# Reshaping a nanobody against a Marinomonas methyltransferase

The starting design is a nanobody that rests all three of its binding loops, or CDRs, on the methylated-DNA--protein-cysteine methyltransferase of Marinomonas. All structures and binding outcomes here are computed, not measured.

Target sequence: MTNQPIDRFKSQVLLILSEIPKGECIAYGELAKLAGFPGYARQVGQLMKNLPKDTKLPWHRVVNAQRRISFAENTDGYLRQKERLEQEGWLIVGTRLTNHTPPSRQKPEQSQ

Starting nanobody: QVQLVESGGGLVQPGGSLRLSCAASGFRLIFSVSTWVRQAPGKGPEWIADIIGGITFYRDDSTKGRFTISRDNAKNTLYLQMTSLKPEDTALYYCTARPLLVRADGGPSDYRGPGTQVTVSS

This is the structural model for those sequences.
Amino acid sequence: MTNQPIDRFKSQVLLILSEIPKGECIAYGELAKLAGFPGYARQVGQLMKNLPKDTKLPWHRVVNAQRRISFAENTDGYLRQKERLEQEGWLIVGTRLTNHTPPSRQKPEQSQ
Amino acid sequence: QVQLVESGGGLVQPGGSLRLSCAASGFRLIFSVSTWVRQAPGKGPEWIADIIGGITFYRDDSTKGRFTISRDNAKNTLYLQMTSLKPEDTALYYCTARPLLVRADGGPSDYRGPGTQVTVSS
Repeated sequence: MTNQPIDRFKSQVLLILSEIPKGECIAYGELAKLAGFPGYARQVGQLMKNLPKDTKLPWHRVVNAQRRISFAENTDGYLRQKERLEQEGWLIVGTRLTNHTPPSRQKPEQSQ
Repeated sequence: QVQLVESGGGLVQPGGSLRLSCAASGFRLIFSVSTWVRQAPGKGPEWIADIIGGITFYRDDSTKGRFTISRDNAKNTLYLQMTSLKPEDTALYYCTARPLLVRADGGPSDYRGPGTQVTVSS
């Protein structure tokens, strides 16, 4: 049972998800790749949506490849994700995650 | 601070082996596409191997079967095991890392180390 492909997919995705730090995000497709299932971006999205409402897992740190919240603006899912991302330092414009630092002043080695 | 530092290079005879290390600090290699690249004198950079998650990719050339990329997540270190070394493997070897996580504080796009010299000669 635990060695079925779908069970292994879920366990690997959730393990990696649990390790994503506050203030950092990953695209659905890249999370799928890290879990060993390239091409499974849609399935990662479905897994995030199916997590229990009171989960402690940081599903809000998973976004689409364009660095956007995938929920339509002003839906319940959008509002829940936006609030959690803002608490972690993201600036949300529409659905897009933006940084506080202007693009011309980004510091590859610094976060302080 | 983000830093990649290679080590393990040196002078070795043909047929010998070397293990290169790339120690990363300031970010976790597991959340990156990590790469070994080499550059011989007078030549352009040459991609050798990638690792992403548990998946490895190799160039299909004369290094096939002789070079192995691996990563130790606990030590946050990338390795290149080289065997059956040939004079044409003489080059500066360096690692790169492309982060897969984006950061709210405007984090970086790519990292590169200064490299370690490998010289294969009698």

Numbering runs sequentially along each chain, without an antibody scheme. In the binder's CDR1, R28 forms a salt bridge with target E19, and F31 lies against target E19, I20 and L34. In CDR2, I52 and I55 meet target K33 and P38, respectively.

CDR3 makes the broadest contact. Its L100 and L101 cover target E24, I26, E30 and L34, while its V102 and A104 form backbone hydrogen bonds with target C25 and G23. Each mutant is compared with the reference, the best design so far.

## 1. F31R and Y111L

Arginine replaces the F31 ring that lies on target E19, I20 and L34, and leucine replaces Y111, which has no steady partner on the target. The pair is expected to reduce affinity greatly. No reliable binding arrangement emerges. A charge probably suits the nonpolar patch poorly, though this mutant cannot separate the two replacements.

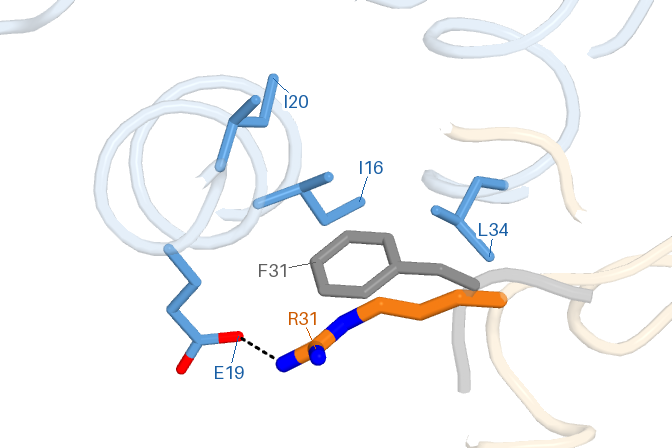
F31R beside target I16, E19, I20 and L34, with the old side chain in gray, the new one in orange and target residues in blue. Here and below, any dashes link polar atoms that lie close in one sampled model; the discussion ignores those that don't recur across predictions.

## 2. L101Y and A104P

Binder L101 rests on target E24 and I26, while binder A104 bonds to the backbone of target G23 and touches G89 and W90. Replacing both is predicted to be severely damaging, and the nanobody's placement becomes uncertain. Proline lacks a backbone NH and restricts loop shape, so it may disrupt the pairing. Tyrosine may also be too bulky.

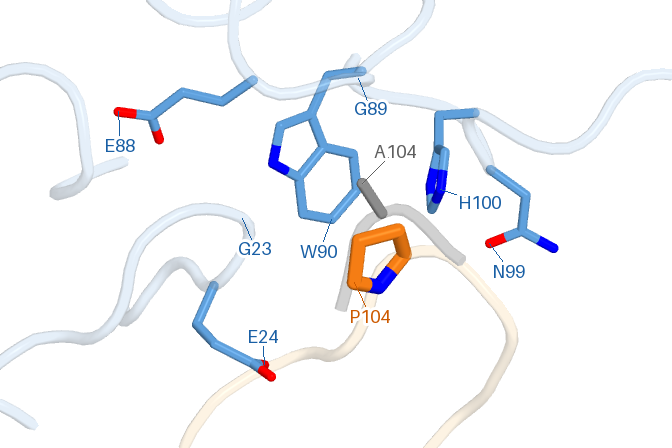
A104P among target G23, E24, G89 and W90.

## 3. L100N and G106H

In CDR3, L100 sits against target E30 and L34, and G106 grazes target N99. This mutant is expected to hurt binding badly. Its contacts cannot be assigned with confidence. Asparagine is near leucine in size but polar, so lost hydrophobic packing is one plausible cause, and lost glycine flexibility is another.

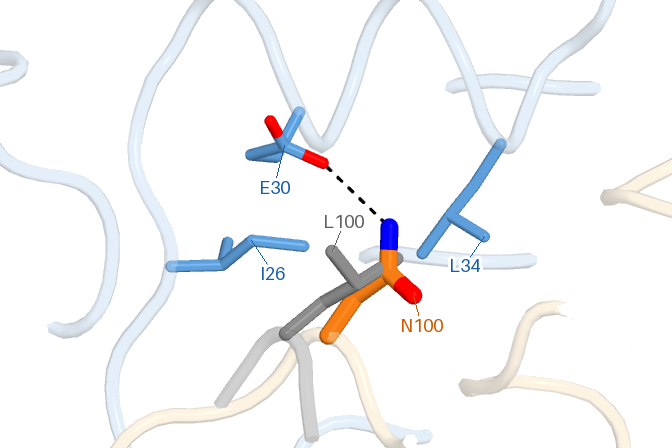
L100N with target I26, E30 and L34.

## 4. I52W and R103M

Binder I52 touches target K33. Binder R103 lies along target E24, forms a salt bridge with it, and bonds through its backbone to target N99. Together, the replacements are expected to reduce affinity. Without a dependable model of the complex, the cause stays open, although tryptophan may crowd the space beside the target lysine.

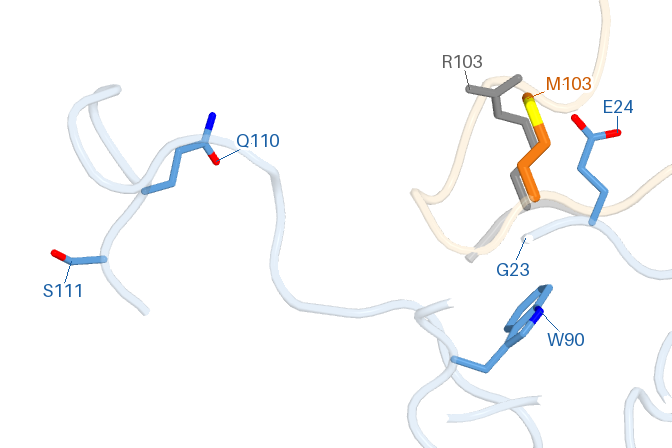
R103M near target G23, E24 and W90.

## 5. L101G and G107S

This mutant removes the L101 side chain from target E24 and I26 and puts serine at binder G107, which makes no lasting contact. The prediction is sharply reduced affinity, with no well-defined way of binding. Glycine at position 101 probably both sacrifices packing and loosens the loop.

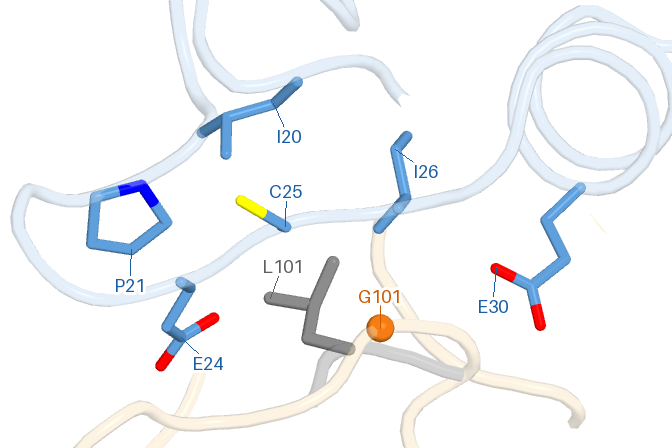
L101G facing target I20, P21, E24 and I26.

## 6. F31N and I55R

Two hydrophobic binder residues become polar: F31, on target E19, I20 and L34, and I55, on target P38. The combination is predicted to be damaging. The modelled complex is too uncertain to show new contacts, but either replacement could leave nonpolar target surface poorly covered.

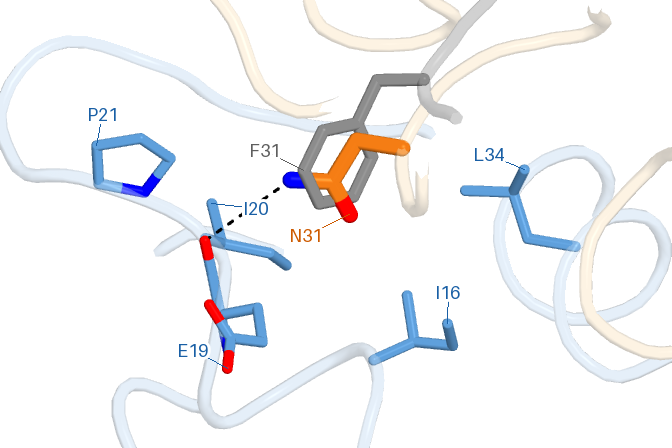
F31N alongside target I16, E19, I20 and L34.

## 7. R103F and G106K

Phenylalanine takes the place of R103, the partner of target E24 and N99, and lysine replaces G106, which skims target N99. These changes are expected to hurt binding, and the nanobody finds no convincing position. An aromatic ring and a long new side chain may be hard to fit into this stretch of CDR3.

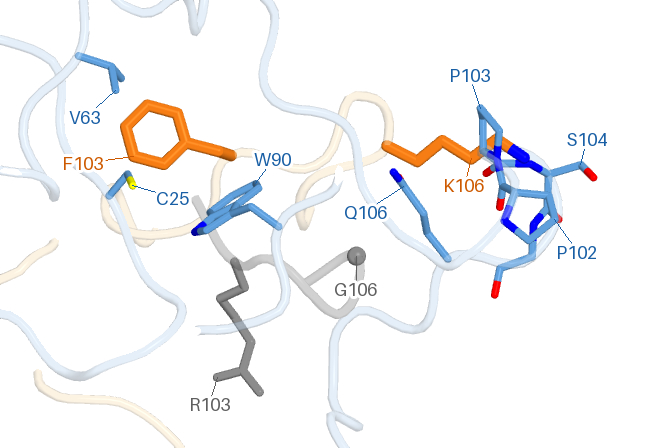
R103F and G106K, with the mutant laid onto the earlier design's pose, near target C25, V63, W90 and P102 through Q106.

## 8. I30T and L101I

Binder I30 only brushes target L34, whereas binder L101 sits on target E24 and I26. Affinity is expected to fall with these replacements, so the starting design remains the reference. No trustworthy contacts can be read. Isoleucine branches closer to the backbone than leucine, which may spoil the fit, but I30T could also contribute.

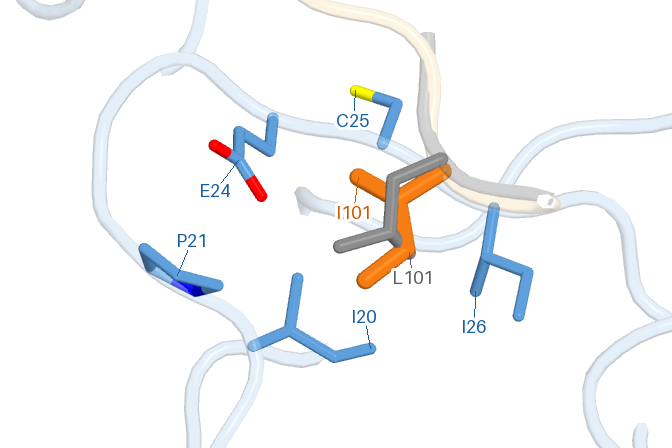
L101I next to target I20, P21, E24 and I26.

## 9. G107S

Binder G107, with no steady target contact, now becomes serine on its own. The replacement is predicted to be tolerated, leaving affinity about the same, and is not carried forward. Serine gains no stable partner either. This points to L101G as the likely source of the damage in mutant 5.

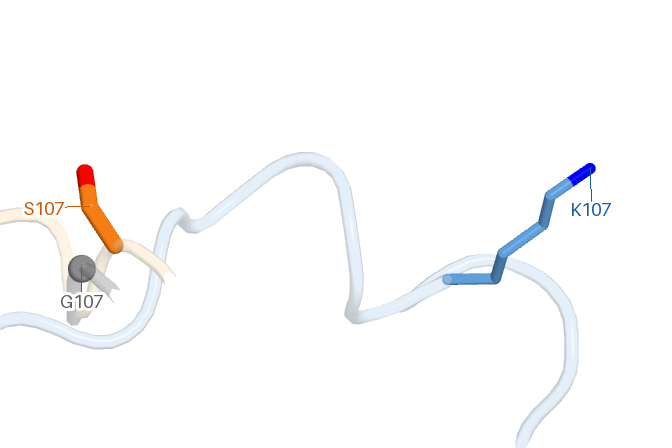
G107S in the binder, with target K107.

## 10. I52V and Y111L

Valine shortens I52, which leans on target K33, and leucine replaces Y111, which has no regular contact. The pair is expected to enhance affinity and becomes the reference. Binder V52 still meets target K33, and binder L111 remains unengaged, so the contacts do not explain the gain. The result does make F31R the likelier problem in mutant 1.

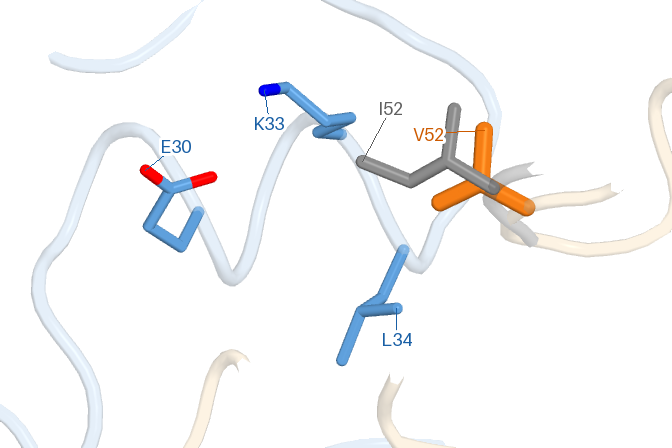
I52V beside target E30, K33 and L34.

## 11. R103S and D105Y

In the new reference, binder R103 lies against target E24 without a steady salt bridge, and binder D105 has no consistent partner. Replacing them is predicted to be advantageous, and both replacements are kept. S103 only skims target G23, E24, W90 and N99, while Y105 settles onto target G89 and H100. The ring's added surface may outweigh what arginine supplied, though neither replacement is tested alone.

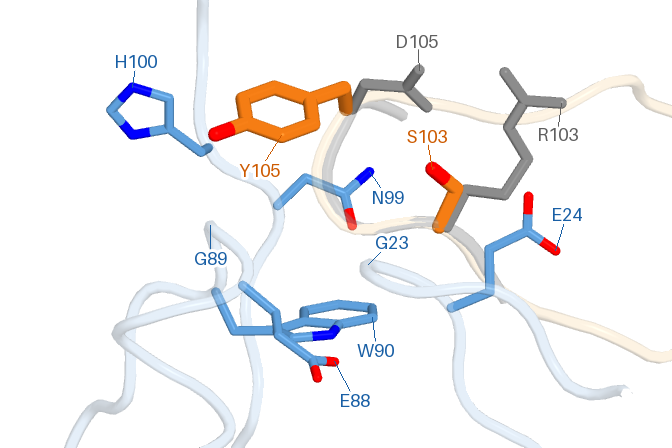
R103S and D105Y with target G23, E24, G89, W90, N99 and H100.

## 12. R28D and Y105G

One replacement reverses the charge of R28, which pairs with target E19. The other strips the Y105 ring from target G89 and H100. The mutant is expected to reduce affinity and is set aside. D28 holds no stable contact, and G105 merely grazes target T101. The lost salt bridge, the lost ring packing or both could be responsible.

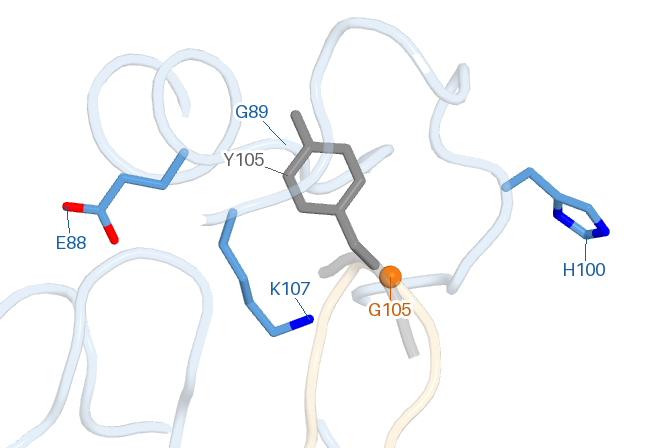
Y105G near target E88, G89, H100 and K107.

## 13. P99R

Arginine replaces P99, a CDR3 residue without a steady target contact. This is expected to help binding, and it joins the reference. R99 lightly touches target E24, binder L101 gains contact with target I20, and binder V102 loses its packing against target C25. A positive charge near the glutamate may be favorable, or removing proline may let the loop settle differently.

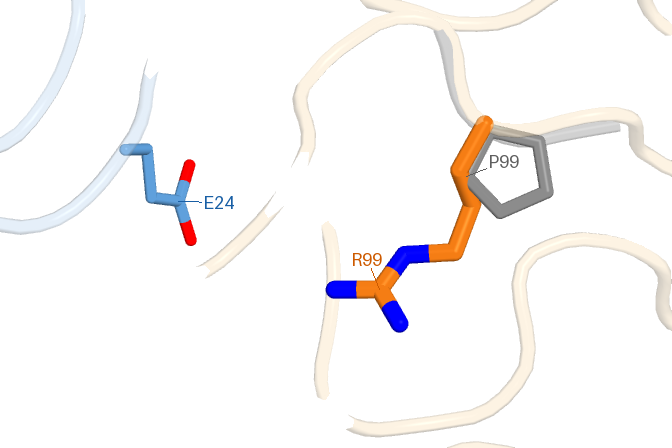
P99R with target E24.

## 14. L100G and Y105S

Both replacements shrink binder side chains: L100 covers target E30 and L34, and Y105 now rests on the target's G89 and R105. The outcome is predicted to be severely damaging, and neither is kept. G100 only brushes target C25, I26 and E30, and S105 disengages, although binder F31 picks up target I16. Taken with mutants 3 and 12, this suggests that losing the leucine is especially costly.

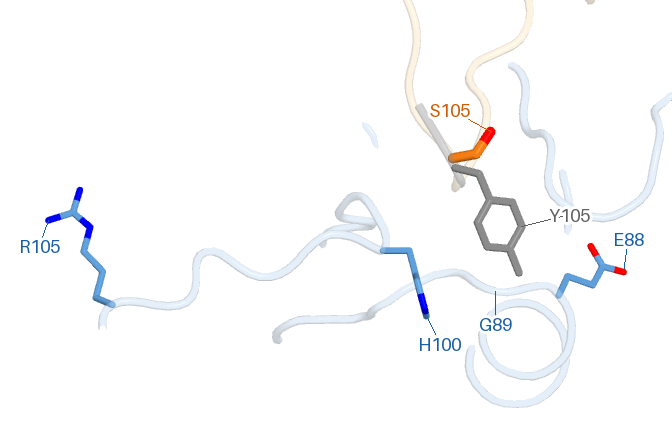
Binder Y105S beside target E88, G89, H100 and R105.

## 15. I30S and F57T

Small polar residues replace I30, which just reaches target L34, and F57, which has no lasting contact. The mutant is expected to enhance affinity and becomes the reference. S30 keeps the same faint touch and T57 gains none, so the contacts offer no explanation. Since position 30 accepts a polar residue here, L101I looks the likelier cause in mutant 8.

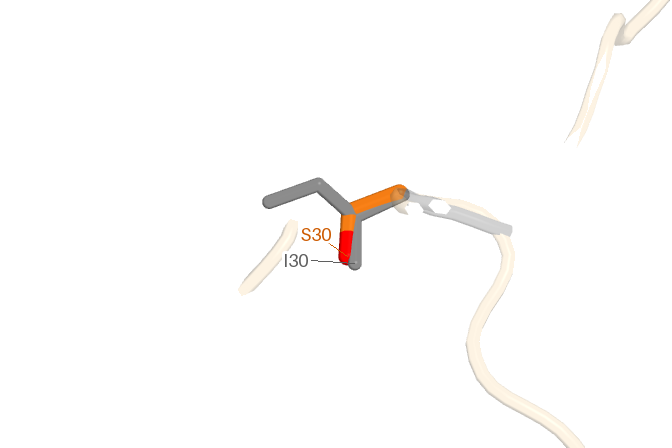
I30S, with no target residue close enough to be drawn.

## 16. G53M and G106L

Two binder glycines gain hydrophobic side chains. G53 lightly touches target K33, L34 and G36, and G106 grazes target N99. The pair is expected to reduce affinity greatly and is dropped.

M53 meets target L34, L106 skims target N99 and H100, and binder F31 gains target I16 and I20. However, binder R28 loses its salt bridge to target E19, and binder V52 and I55 lose their packing on target K33 and G36. Methionine may act as a wedge that displaces its neighbors, although G106L could share the blame.

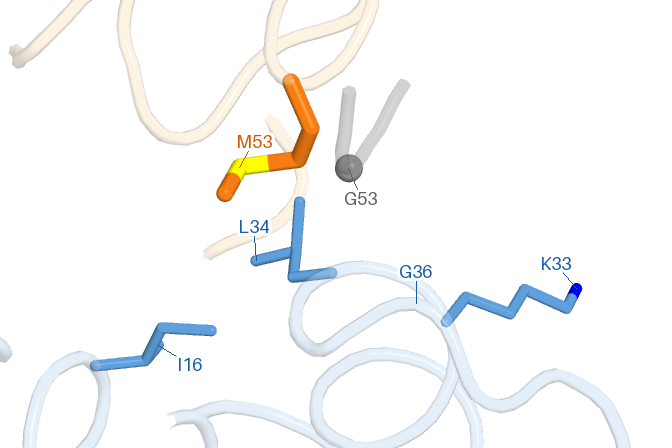
G53M among target I16, K33, L34 and G36.

## The resulting design

Mutant 15 is the best design overall and is predicted to bind far better than the start. It carries I30S, I52V, F57T, P99R, R103S, D105Y and Y111L, and its interface is modelled with confidence.

Final nanobody: QVQLVESGGGLVQPGGSLRLSCAASGFRLSFSVSTWVRQAPGKGPEWIADIVGGITTYRDDSTKGRFTISRDNAKNTLYLQMTSLKPEDTALYYCTARRLLVSAYGGPSDLRGPGTQVTVSS

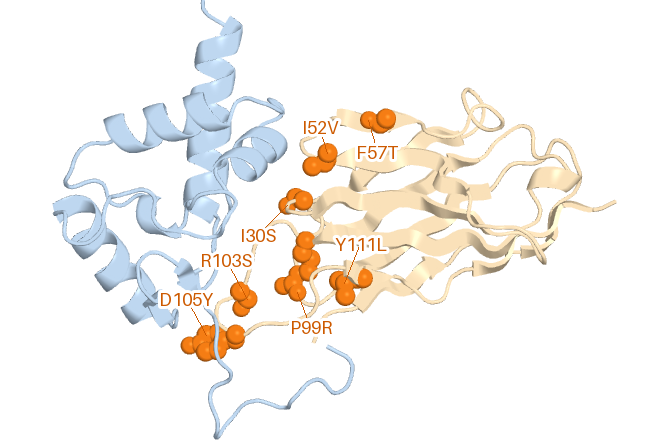
The whole final complex, with the target in pale blue, the binder in pale orange and side chains that differ from the start as orange spheres.

## What this target wants from a binder

The predictions favor a hydrophobic center: an aromatic ring at binder position 31 against target E19 and L34, leucine at 100 over target E30 and L34, and leucine at 101 over target I20, E24 and I26. Next to these, they favor compact CDR3 residues that bond through the backbone, with V102 pairing to target C25, S103 to target N99, and A104 to target G23 and H100.

Around this center, the favored binder has arginine at 28 opposite target E19, modest aliphatic residues at 52 and 55 against target K33, G36 and P38, and tyrosine at 105 on target G89. Arginine at 99 is the only gain traced to a single replacement. Binder R98 lies close to target K33, a possible repulsion that remains untested.

The predictions argue against polar residues at binder positions 31 and 100, removing or reshaping either central leucine, proline at 104, and bulky side chains at 52, 53 or 106. Most of these warnings come from paired replacements, so they apply more firmly to the combinations tried than to any one position.